The target is a DUF5611 domain-containing protein from Archaea.

Target sequence: MRNYEVKRGHGKTLEKGGLRKRLAEVFDGVSDKGDWHVASYGALQQVTVRMVSKTEIELDSQLDTTASLEVATDTHKRFNKFLEIVTGFTAKQRNTRAKAKAKAEAKAAAAQENGD

Starting nanobody, numbered sequentially along the chain: EVQLVESGGGLVQAGGSLRLSCAASGFTFIIVLAYWYRQAPGKEREWVAAINSRGSTKYADSVKGRFTISRDNSKNTVYLQMNSLKPEDTAVYYCNVFAADVDFNFSDYWGQGTQVTVSS

This is the structural model for those sequences.
């Protein structure tokens, strides 16, 4: 289970069925389980996603780890396309933001340890 | 938290060799795909090589026959053996990994890059 940050202001595109619509545009076989939307594509045997808030989605995924190079590569590109569409961030932006947050949290924790 | 660390870069004469490593630290996971990319100053990042979980490989035309991607699953490490290096190979080399964790959730991971400089 992974949470993804949604770019401020972008969450409106996901409300009122918008998230489900994006899932259907990118993946196959979209269905629902309560608040969760379920799909598949290529090596993604299952992906399930819901909107937690205007700035956060929650995603679970199951991957066929034995997929061919061609299928796995195509699936990886599709997954990143979906996340870009729904979060408003590219894969590089998501990675940069996650690293910056982890660095800031480590700096804050170190400052607390020093007893200032 | 999973981090990728590239190493093995440096300065080398044209015709020389380097071996890059991309080591995953953190929890045990299954690397489904690993890639090497490179980015020269003022250019877009370009794909260099890929390897899947079964060891199938693919290369950009510009590096075929000179570069070899490989993996050691026991060390969660991906390698790029670079032979017959040319000045045109000068770039920051990045590792990118698509991996499943122990719960079979997958994530996209990037390293920070390692500089390779090939002098004539």
């Amino acid at each position: 289970m992974r949470n993804y940050e949604v770019k401020r202001g972008h969450g409106k595109t996901l409300e009122k069925g918008g998230l489900r619509k994006r899932l259907a545009e990118v993946f196959d076989g979209v269905s629902d389980k309560g608040d969760w939307h379920v799909a598949s594509y290529g090596a993604l045997q299952q992906v399930t996603v819901r909107m937690v808030s205007k700035t956060e989605i929650e995603l679970d995924s199951q991957l066929d780890t034995t997929a061919s190079l061609e299928v796995a590569t195509d699936t990886h590109k599709r997954f990143n396309k979906f996340l870009e569409i729904v979060t408003g961030f590219t894969a590089k932006q998501r990675n940069t933001r996650a690293k910056a947050k982890a660095k800031a949290e480590a700096k804050a924790a170190a400052a607390q340890e020093n007893g200032d | 938290e999973v981090q990728l660390v590239e190493s093995g870069g440096g300065l080398v004469q044209a015709g020389g060799s380097l071996r890059l490593s991309c080591a995953a630290s953190g929890f045990t996971f299954i690397i489904v795909l690993a890639y090497w990319y490179r980015q020269a100053p003022g250019k877009e990042r370009e794909w260099v090589a890929a390897i899947n979980s079964r060891g199938s490989t693919k290369y950009a035309d510009s590096v075929k026959g000179r570069f070899t991607i490989s993996r050691d699953n026991s060390k969660n490490t991906v390698y790029l053996q670079m032979n017959s290096l040319k000045p045109e190979d000068t770039a920051v080399y990045y590792c990118n990994v698509f991996a499943a964790d122990v719960d079979f959730n997958f994530s996209d991971y990037w390293g920070q890059g390692t500089q390779v400089t090939v002098s004539s």

Nothing here has been measured: all structures and outcomes are computed predictions.

Problem: True or false: p.Leu33Gln in CDR1, together with p.Phe98Tyr in CDR3, would boost the starting binder's predicted affinity.

Solution: False; predicted affinity falls sharply. Binder Leu33 rests against target Ala72, Thr73 and His76, and binder Phe98 against target Leu63, His76 and Phe79. Both edits add polar groups that may be costly to bury here, but the variant cannot be placed reliably and neither edit can be singled out. The starting design remains the current lead.

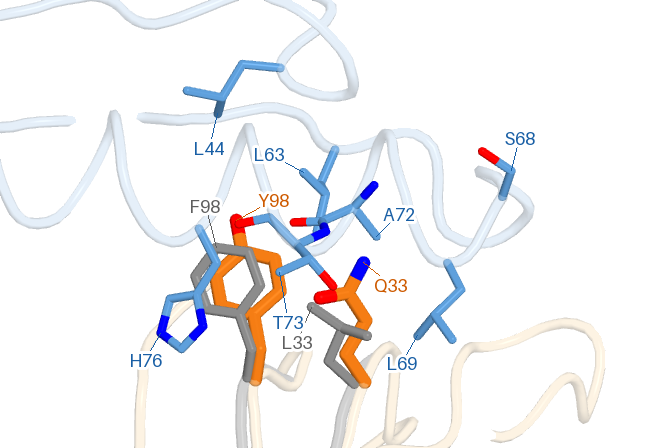
Edits p.Leu33Gln and p.Phe98Tyr are laid onto the earlier pose near target Leu63, Ala72 and His76, with old side chains gray, new ones orange and target residues blue. These views use one predicted model apiece and draw its polar contacts as dashes; the text counts only contacts that most of the models share.

Problem: Could you say whether p.Phe98Leu with p.Asn105Gln, both in CDR3, is likely to hurt the interaction?

Solution: No, the pair should help greatly. Binder Leu98 keeps target Leu63 and His76 but releases Phe79. Binder Gln105 still touches target Met1 and hydrogen-bonds to Asp60, while losing bonds to the Met1 and Ser61 backbones. Elsewhere, binder Ser56 and Lys58 reach target Leu69, binder Ala100 meets target Leu63, and binder Phe106 loses some packing. The loops may settle better overall, though the credit cannot be divided. Both edits enter the current lead.

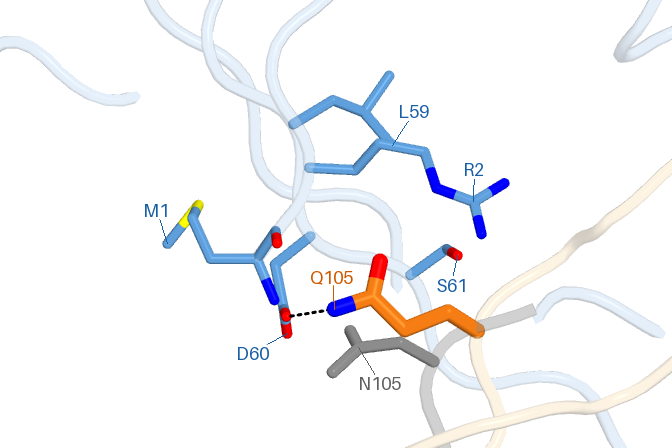
Edit p.Asn105Gln is shown with target Met1, Asp60 and Ser61.

Problem: If p.Tyr35Asp in CDR1 were the only difference from the current lead, would binding remain the same?

Solution: No, predicted binding would decrease steeply. Binder Tyr35 lies against target His76 and hydrogen-bonds to it. Aspartate is probably too short to do either job, although no dependable pose emerges to confirm this.

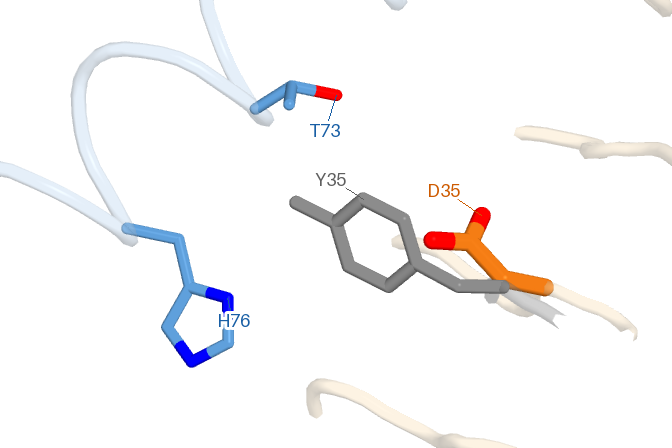
Edit p.Tyr35Asp is shown with target Thr73 and His76.

Problem: Is p.Gln105Tyr in CDR3 deleterious to binding?

Solution: Yes, it is predicted to be strongly deleterious. Binder Gln105 touches target Met1 and hydrogen-bonds to Asp60, whereas tyrosine only grazes target Arg2, Tyr4 and Ser61. Neighboring binder Phe104 also loses its backbone bond to target Leu63 and its contact with Thr65, suggesting that the bulky ring displaces this stretch of loop.

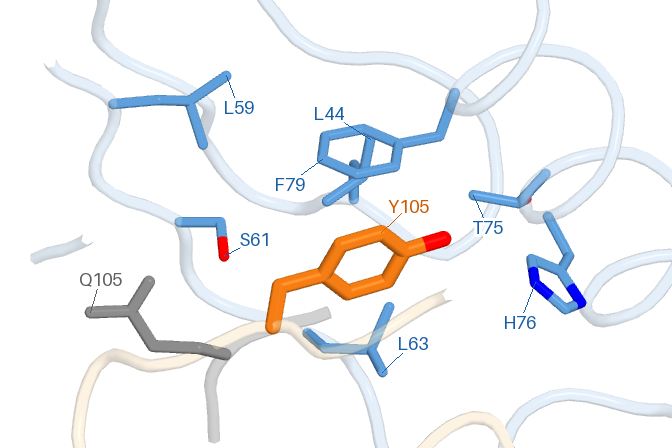
Edit p.Gln105Tyr is shown with target Ser61, Leu63 and Phe79.

Problem: Does p.Leu33Tyr in CDR1, combined with p.Asp103Leu in CDR3, hurt binding?

Solution: Yes, it hurts predicted binding badly, leaving the binder's placement uncertain. Binder Leu33 sits against target Ala72 and Thr73, while binder Asp103 only brushes target Ser61. Tyrosine may crowd the helix, or losing aspartate may alter the loop; this variant cannot distinguish the two.

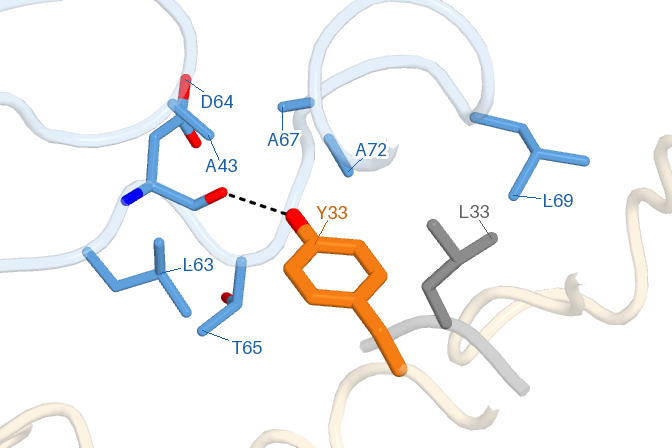
Edit p.Leu33Tyr is shown with target Leu63, Leu69 and Ala72.

Problem: What is your best estimate: do the CDR3 edits p.Asp101Glu and p.Ser107Leu together strengthen, weaken or preserve binding?

Solution: They weaken it greatly, by this prediction. Target Arg2 forms a salt bridge with binder Asp101 and a hydrogen bond with binder Ser107. Glutamate keeps the charge but finds no lasting contact, and leucine merely leans on the arginine. Depriving Arg2 of both polar partners is a plausible cause.

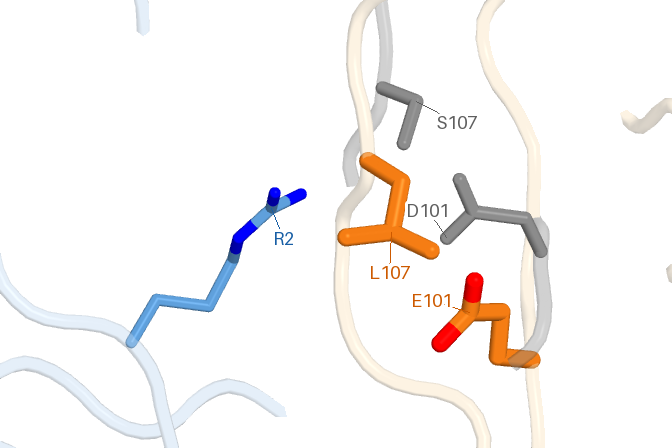
Edits p.Asp101Glu and p.Ser107Leu are shown with target Arg2.

Problem: True or false: p.Ser53Asp in CDR2 would boost predicted affinity.

Solution: False; predicted affinity drops a long way, and no trustworthy pose is found. Binder Ser53 hydrogen-bonds to the backbone of target Thr65. Aspartate would bring a negative charge close to that loop, where backbone carbonyl oxygens may repel it.

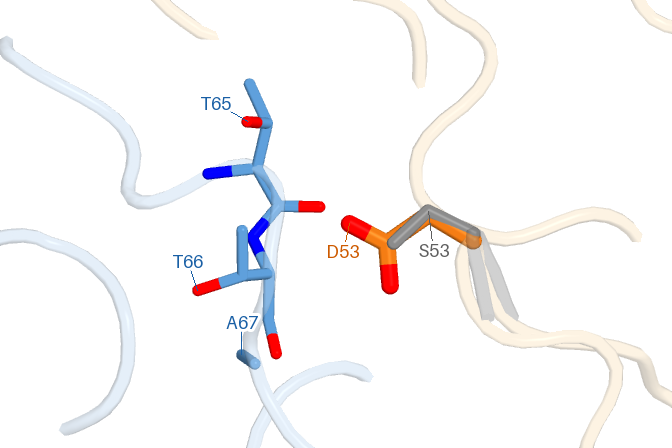
Edit p.Ser53Asp is laid onto the earlier pose beside target Thr65, Thr66 and Ala67.

Problem: Could you tell whether p.Asn52Tyr in CDR2 is likely to hurt the interaction?

Solution: Yes, it is expected to hurt severely. Binder Asn52 hydrogen-bonds to the backbone of target Ala67 and nestles against Leu69. A large ring probably cannot reproduce the compact amide's fit, though the variant's own contacts are unresolved.

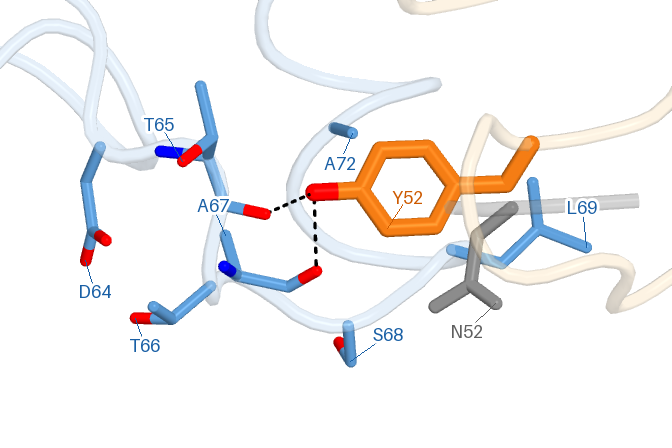
Edit p.Asn52Tyr is shown with target Ala67, Ser68 and Leu69.

Problem: If p.Ala99Thr in CDR3 were the only change to the current lead, would binding remain the same?

Solution: No, modelled binding would decrease. Binder Ala99 skims target Leu63, and threonine makes no consistent contact. Binder Ala100 loses target Leu63, and binder Phe106 loses its backbone bond to target Arg2. The branched side chain may shift the loop, but other contacts are gained, so the explanation is incomplete.

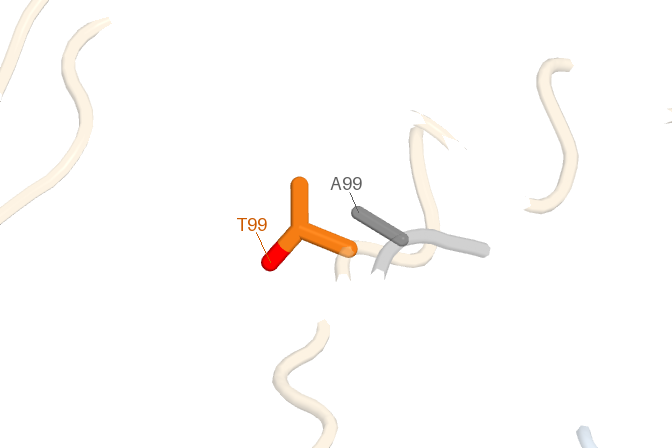
Edit p.Ala99Thr is shown with no target residue near enough to draw.

Problem: Is p.Leu33Val in CDR1 deleterious to binding?

Solution: No; it is predicted to be advantageous. Valine keeps leucine's contacts with target Ala72 and Thr73 and adds Leu69, which binder Ser56 and Lys58 release. Binder Tyr35 now reaches target Thr73. A shorter nonpolar side chain may let the helix sit more snugly. The edit joins the current lead.

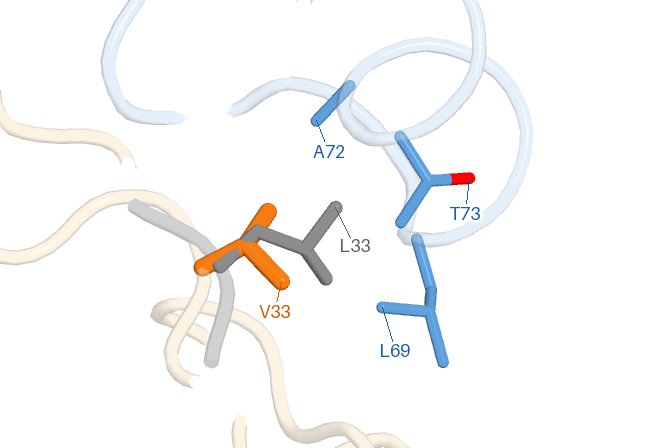
Edit p.Leu33Val is shown with target Leu69, Ala72 and Thr73.

Problem: Does p.Val33Ser in CDR1, paired with p.Gln105Leu in CDR3, hurt binding?

Solution: Yes, computed binding suffers heavily, with no convincing pose. Serine offers less nonpolar surface where binder Val33 meets target Leu69, Ala72 and Thr73. Leucine's side chain cannot replace the hydrogen bond from binder Gln105 to target Asp60. Either loss, or both, could be responsible.

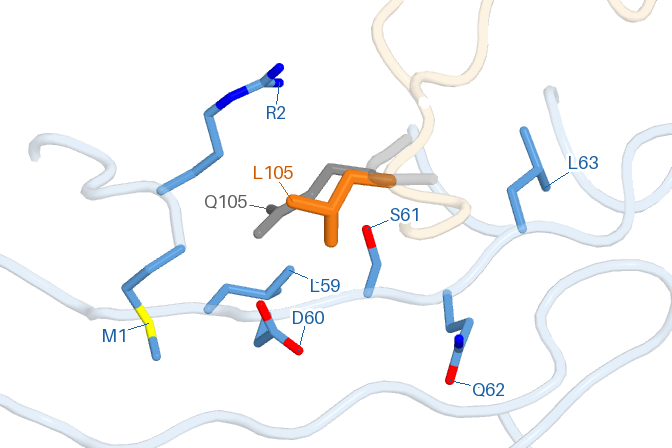
Edit p.Gln105Leu is laid onto the earlier pose near target Met1, Asp60 and Ser61.

Problem: By your best estimate, does p.Tyr35Phe in CDR1 strengthen, weaken or preserve binding?

Solution: It greatly weakens predicted binding, and the complex cannot be modelled reliably. Binder Tyr35 contacts target Thr73 and His76, hydrogen-bonding to the latter. Phenylalanine lacks only the hydroxyl, which suggests that this bond matters and a ring alone is insufficient.

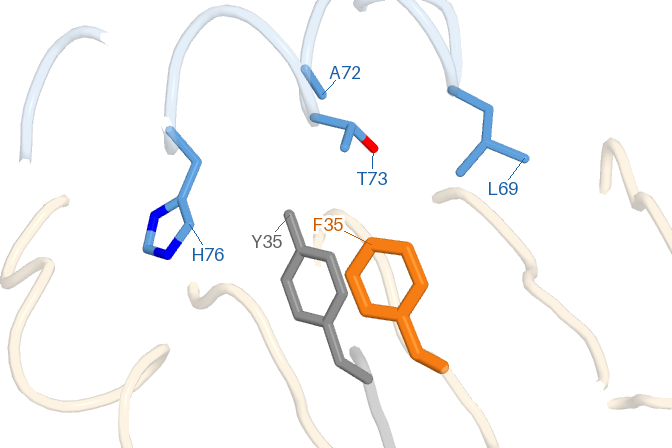
Edit p.Tyr35Phe is shown with target Thr73 and His76.

Problem: True or false: p.Ile51Glu in CDR2 plus p.Leu98Ile in CDR3 would boost predicted affinity.

Solution: False; predicted affinity is much lower. Binder position 51 hardly reaches target Leu69 before or after. Binder Leu98 spans target Leu63, Ala72 and His76, but isoleucine retains only His76. Binder Tyr35 switches its hydrogen bond from target His76 to Thr73, and binder Val33 loses target Ala72 and Thr73. Isoleucine's earlier branching may disturb this cluster, though the new glutamate could also contribute.

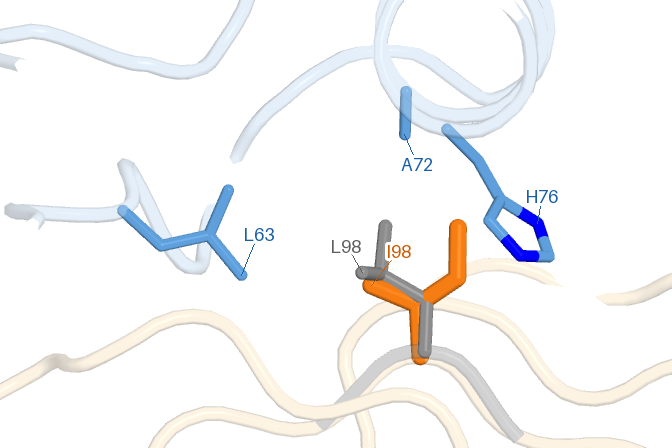
Edit p.Leu98Ile is shown with target Leu63, Ala72 and His76.

Problem: Would you expect p.Phe104Leu in CDR3 to hurt the interaction?

Solution: No, the predicted interaction stays about the same. Leucine loses the ring's contact with target Thr65 but preserves the backbone-to-backbone hydrogen bond with target Leu63. The main chain seems to matter more here. The current lead keeps Phe104.

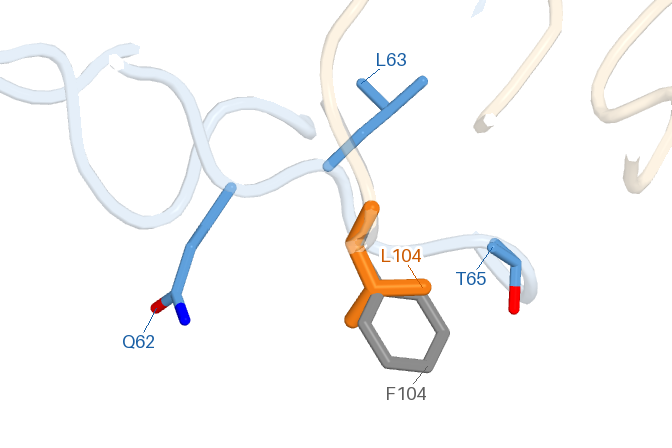
Edit p.Phe104Leu is shown with target Gln62, Leu63 and Thr65.

Problem: If p.Phe106Ala in CDR3 were the only difference from the current lead, would binding remain the same?

Solution: No, it is predicted to increase. Binder Phe106 presses against target His76 and Phe79; alanine touches Leu63 and Phe79, keeping the backbone bond to target Ser61 but losing that to Arg2. Binder Asp108 and Trp110 gain hydrogen bonds to target Asn95, while binder Val33 and Leu98 shed some packing. Removing bulk may let the end of CDR3 settle closer. The current lead takes this edit.

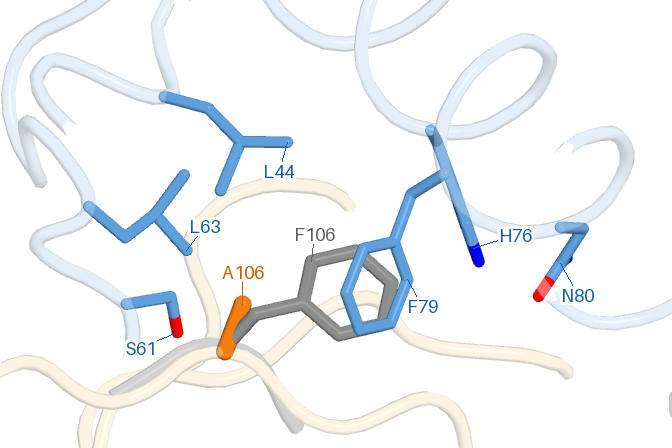
Edit p.Phe106Ala is shown with target Ser61, Leu63, His76 and Phe79.

Problem: Is p.Ser53Tyr in CDR2 deleterious to binding?

Solution: No, it is predicted to be neutral. Tyrosine gives up serine's bond to the target Thr65 backbone for a glancing contact, while binder Arg54 gains contact with target Thr66. That bond therefore looks dispensable, and aspartate's earlier penalty more likely reflects its charge. The current lead keeps Ser53.

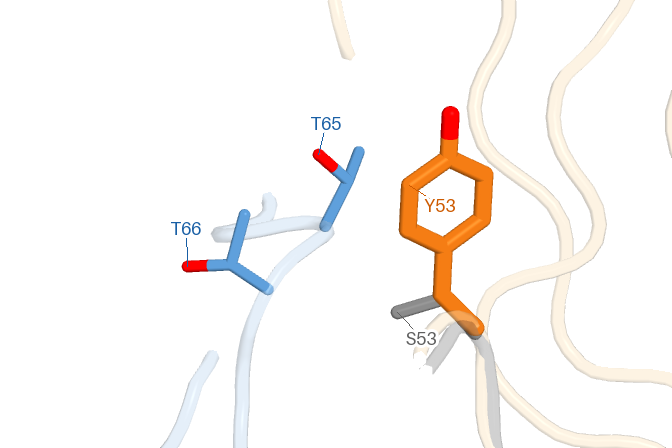
Edit p.Ser53Tyr is shown with target Thr65 and Thr66.

Problem: Does p.Tyr109Phe in CDR3 hurt binding?

Solution: No, computed binding is essentially unchanged. Binder Tyr109 only grazes target Arg2 and Asn95, and phenylalanine still grazes Asn95. This hydroxyl appears to contribute little. The edit is not carried forward.

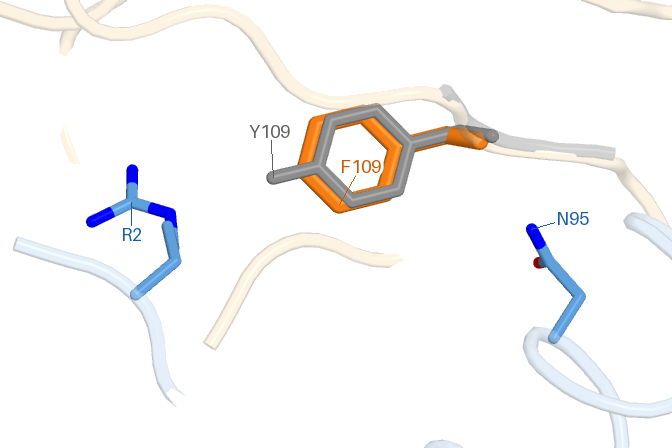
Edit p.Tyr109Phe is shown with target Arg2 and Asn95.

Problem: What is your best estimate for p.Leu98Phe with p.Asp108Lys, both in CDR3: is binding strengthened, weakened or preserved?

Solution: Greatly weakened, by this prediction, with no credible pose. Binder Leu98 contacts target Leu63 and His76, and binder Asp108 hydrogen-bonds to target His76, Asn80 and Asn95. Lysine reverses the charge, and its charged amino group cannot accept hydrogen bonds, so it probably disrupts that network. The returning phenylalanine may also crowd the site.

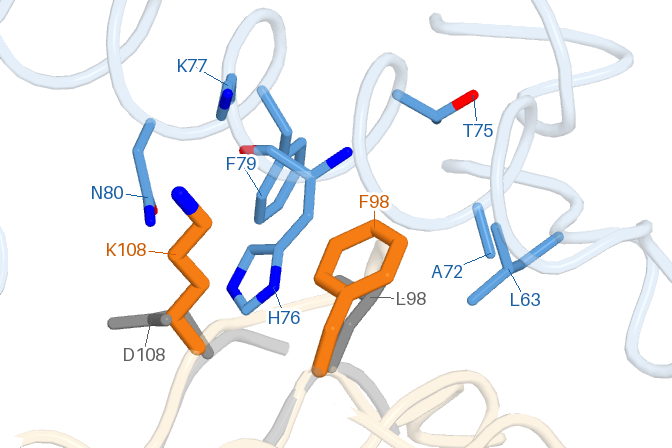
Edits p.Leu98Phe and p.Asp108Lys are laid onto the earlier pose near target Leu63, His76 and Asn80.

The best design overall carries p.Leu33Val, p.Phe98Leu, p.Asn105Gln and p.Phe106Ala. It has a confidently modelled interface and is predicted to bind far better than the start.

Final sequence: EVQLVESGGGLVQAGGSLRLSCAASGFTFIIVVAYWYRQAPGKEREWVAAINSRGSTKYADSVKGRFTISRDNSKNTVYLQMNSLKPEDTAVYYCNVLAADVDFQASDYWGQGTQVTVSS

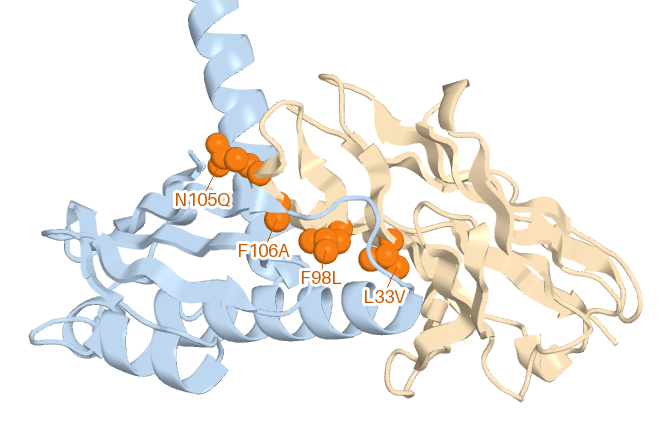
The whole final complex is shown with the target pale blue, the binder pale orange and side chains that differ from the start as orange spheres.

Against this target, the predictions favor modestly sized nonpolar side chains over the patch formed by target Leu63, Ala72, His76 and Phe79: valine at binder position 33, leucine at 98 and alanine at 106. Leucine's benefit is seen only alongside glutamine at 105.

Around that patch, they favor keeping well-placed polar groups. Binder Tyr35 bonds to target His76, binder Gln105 to target Asp60, and binder Asn52 to the target Ala67 backbone. Binder Asp101 and Ser107 hold target Arg2, and binder Asp108 links target His76, Asn80 and Asn95, although these three binder positions are tested only in paired edits. The backbone at binder positions 104 and 106 bonds to the target strand at Leu63 and Ser61.

The modelled binder tolerates tyrosine at 53, leucine at 104 and phenylalanine at 109, without gain. The predictions argue against losing the tyrosine hydroxyl at 35, or placing tyrosine at 52 or 105, aspartate at 53 or threonine at 99. Less directly, paired edits warn against polar or aromatic residues at 33, isoleucine or aromatic rings at 98, and a positive charge at 108.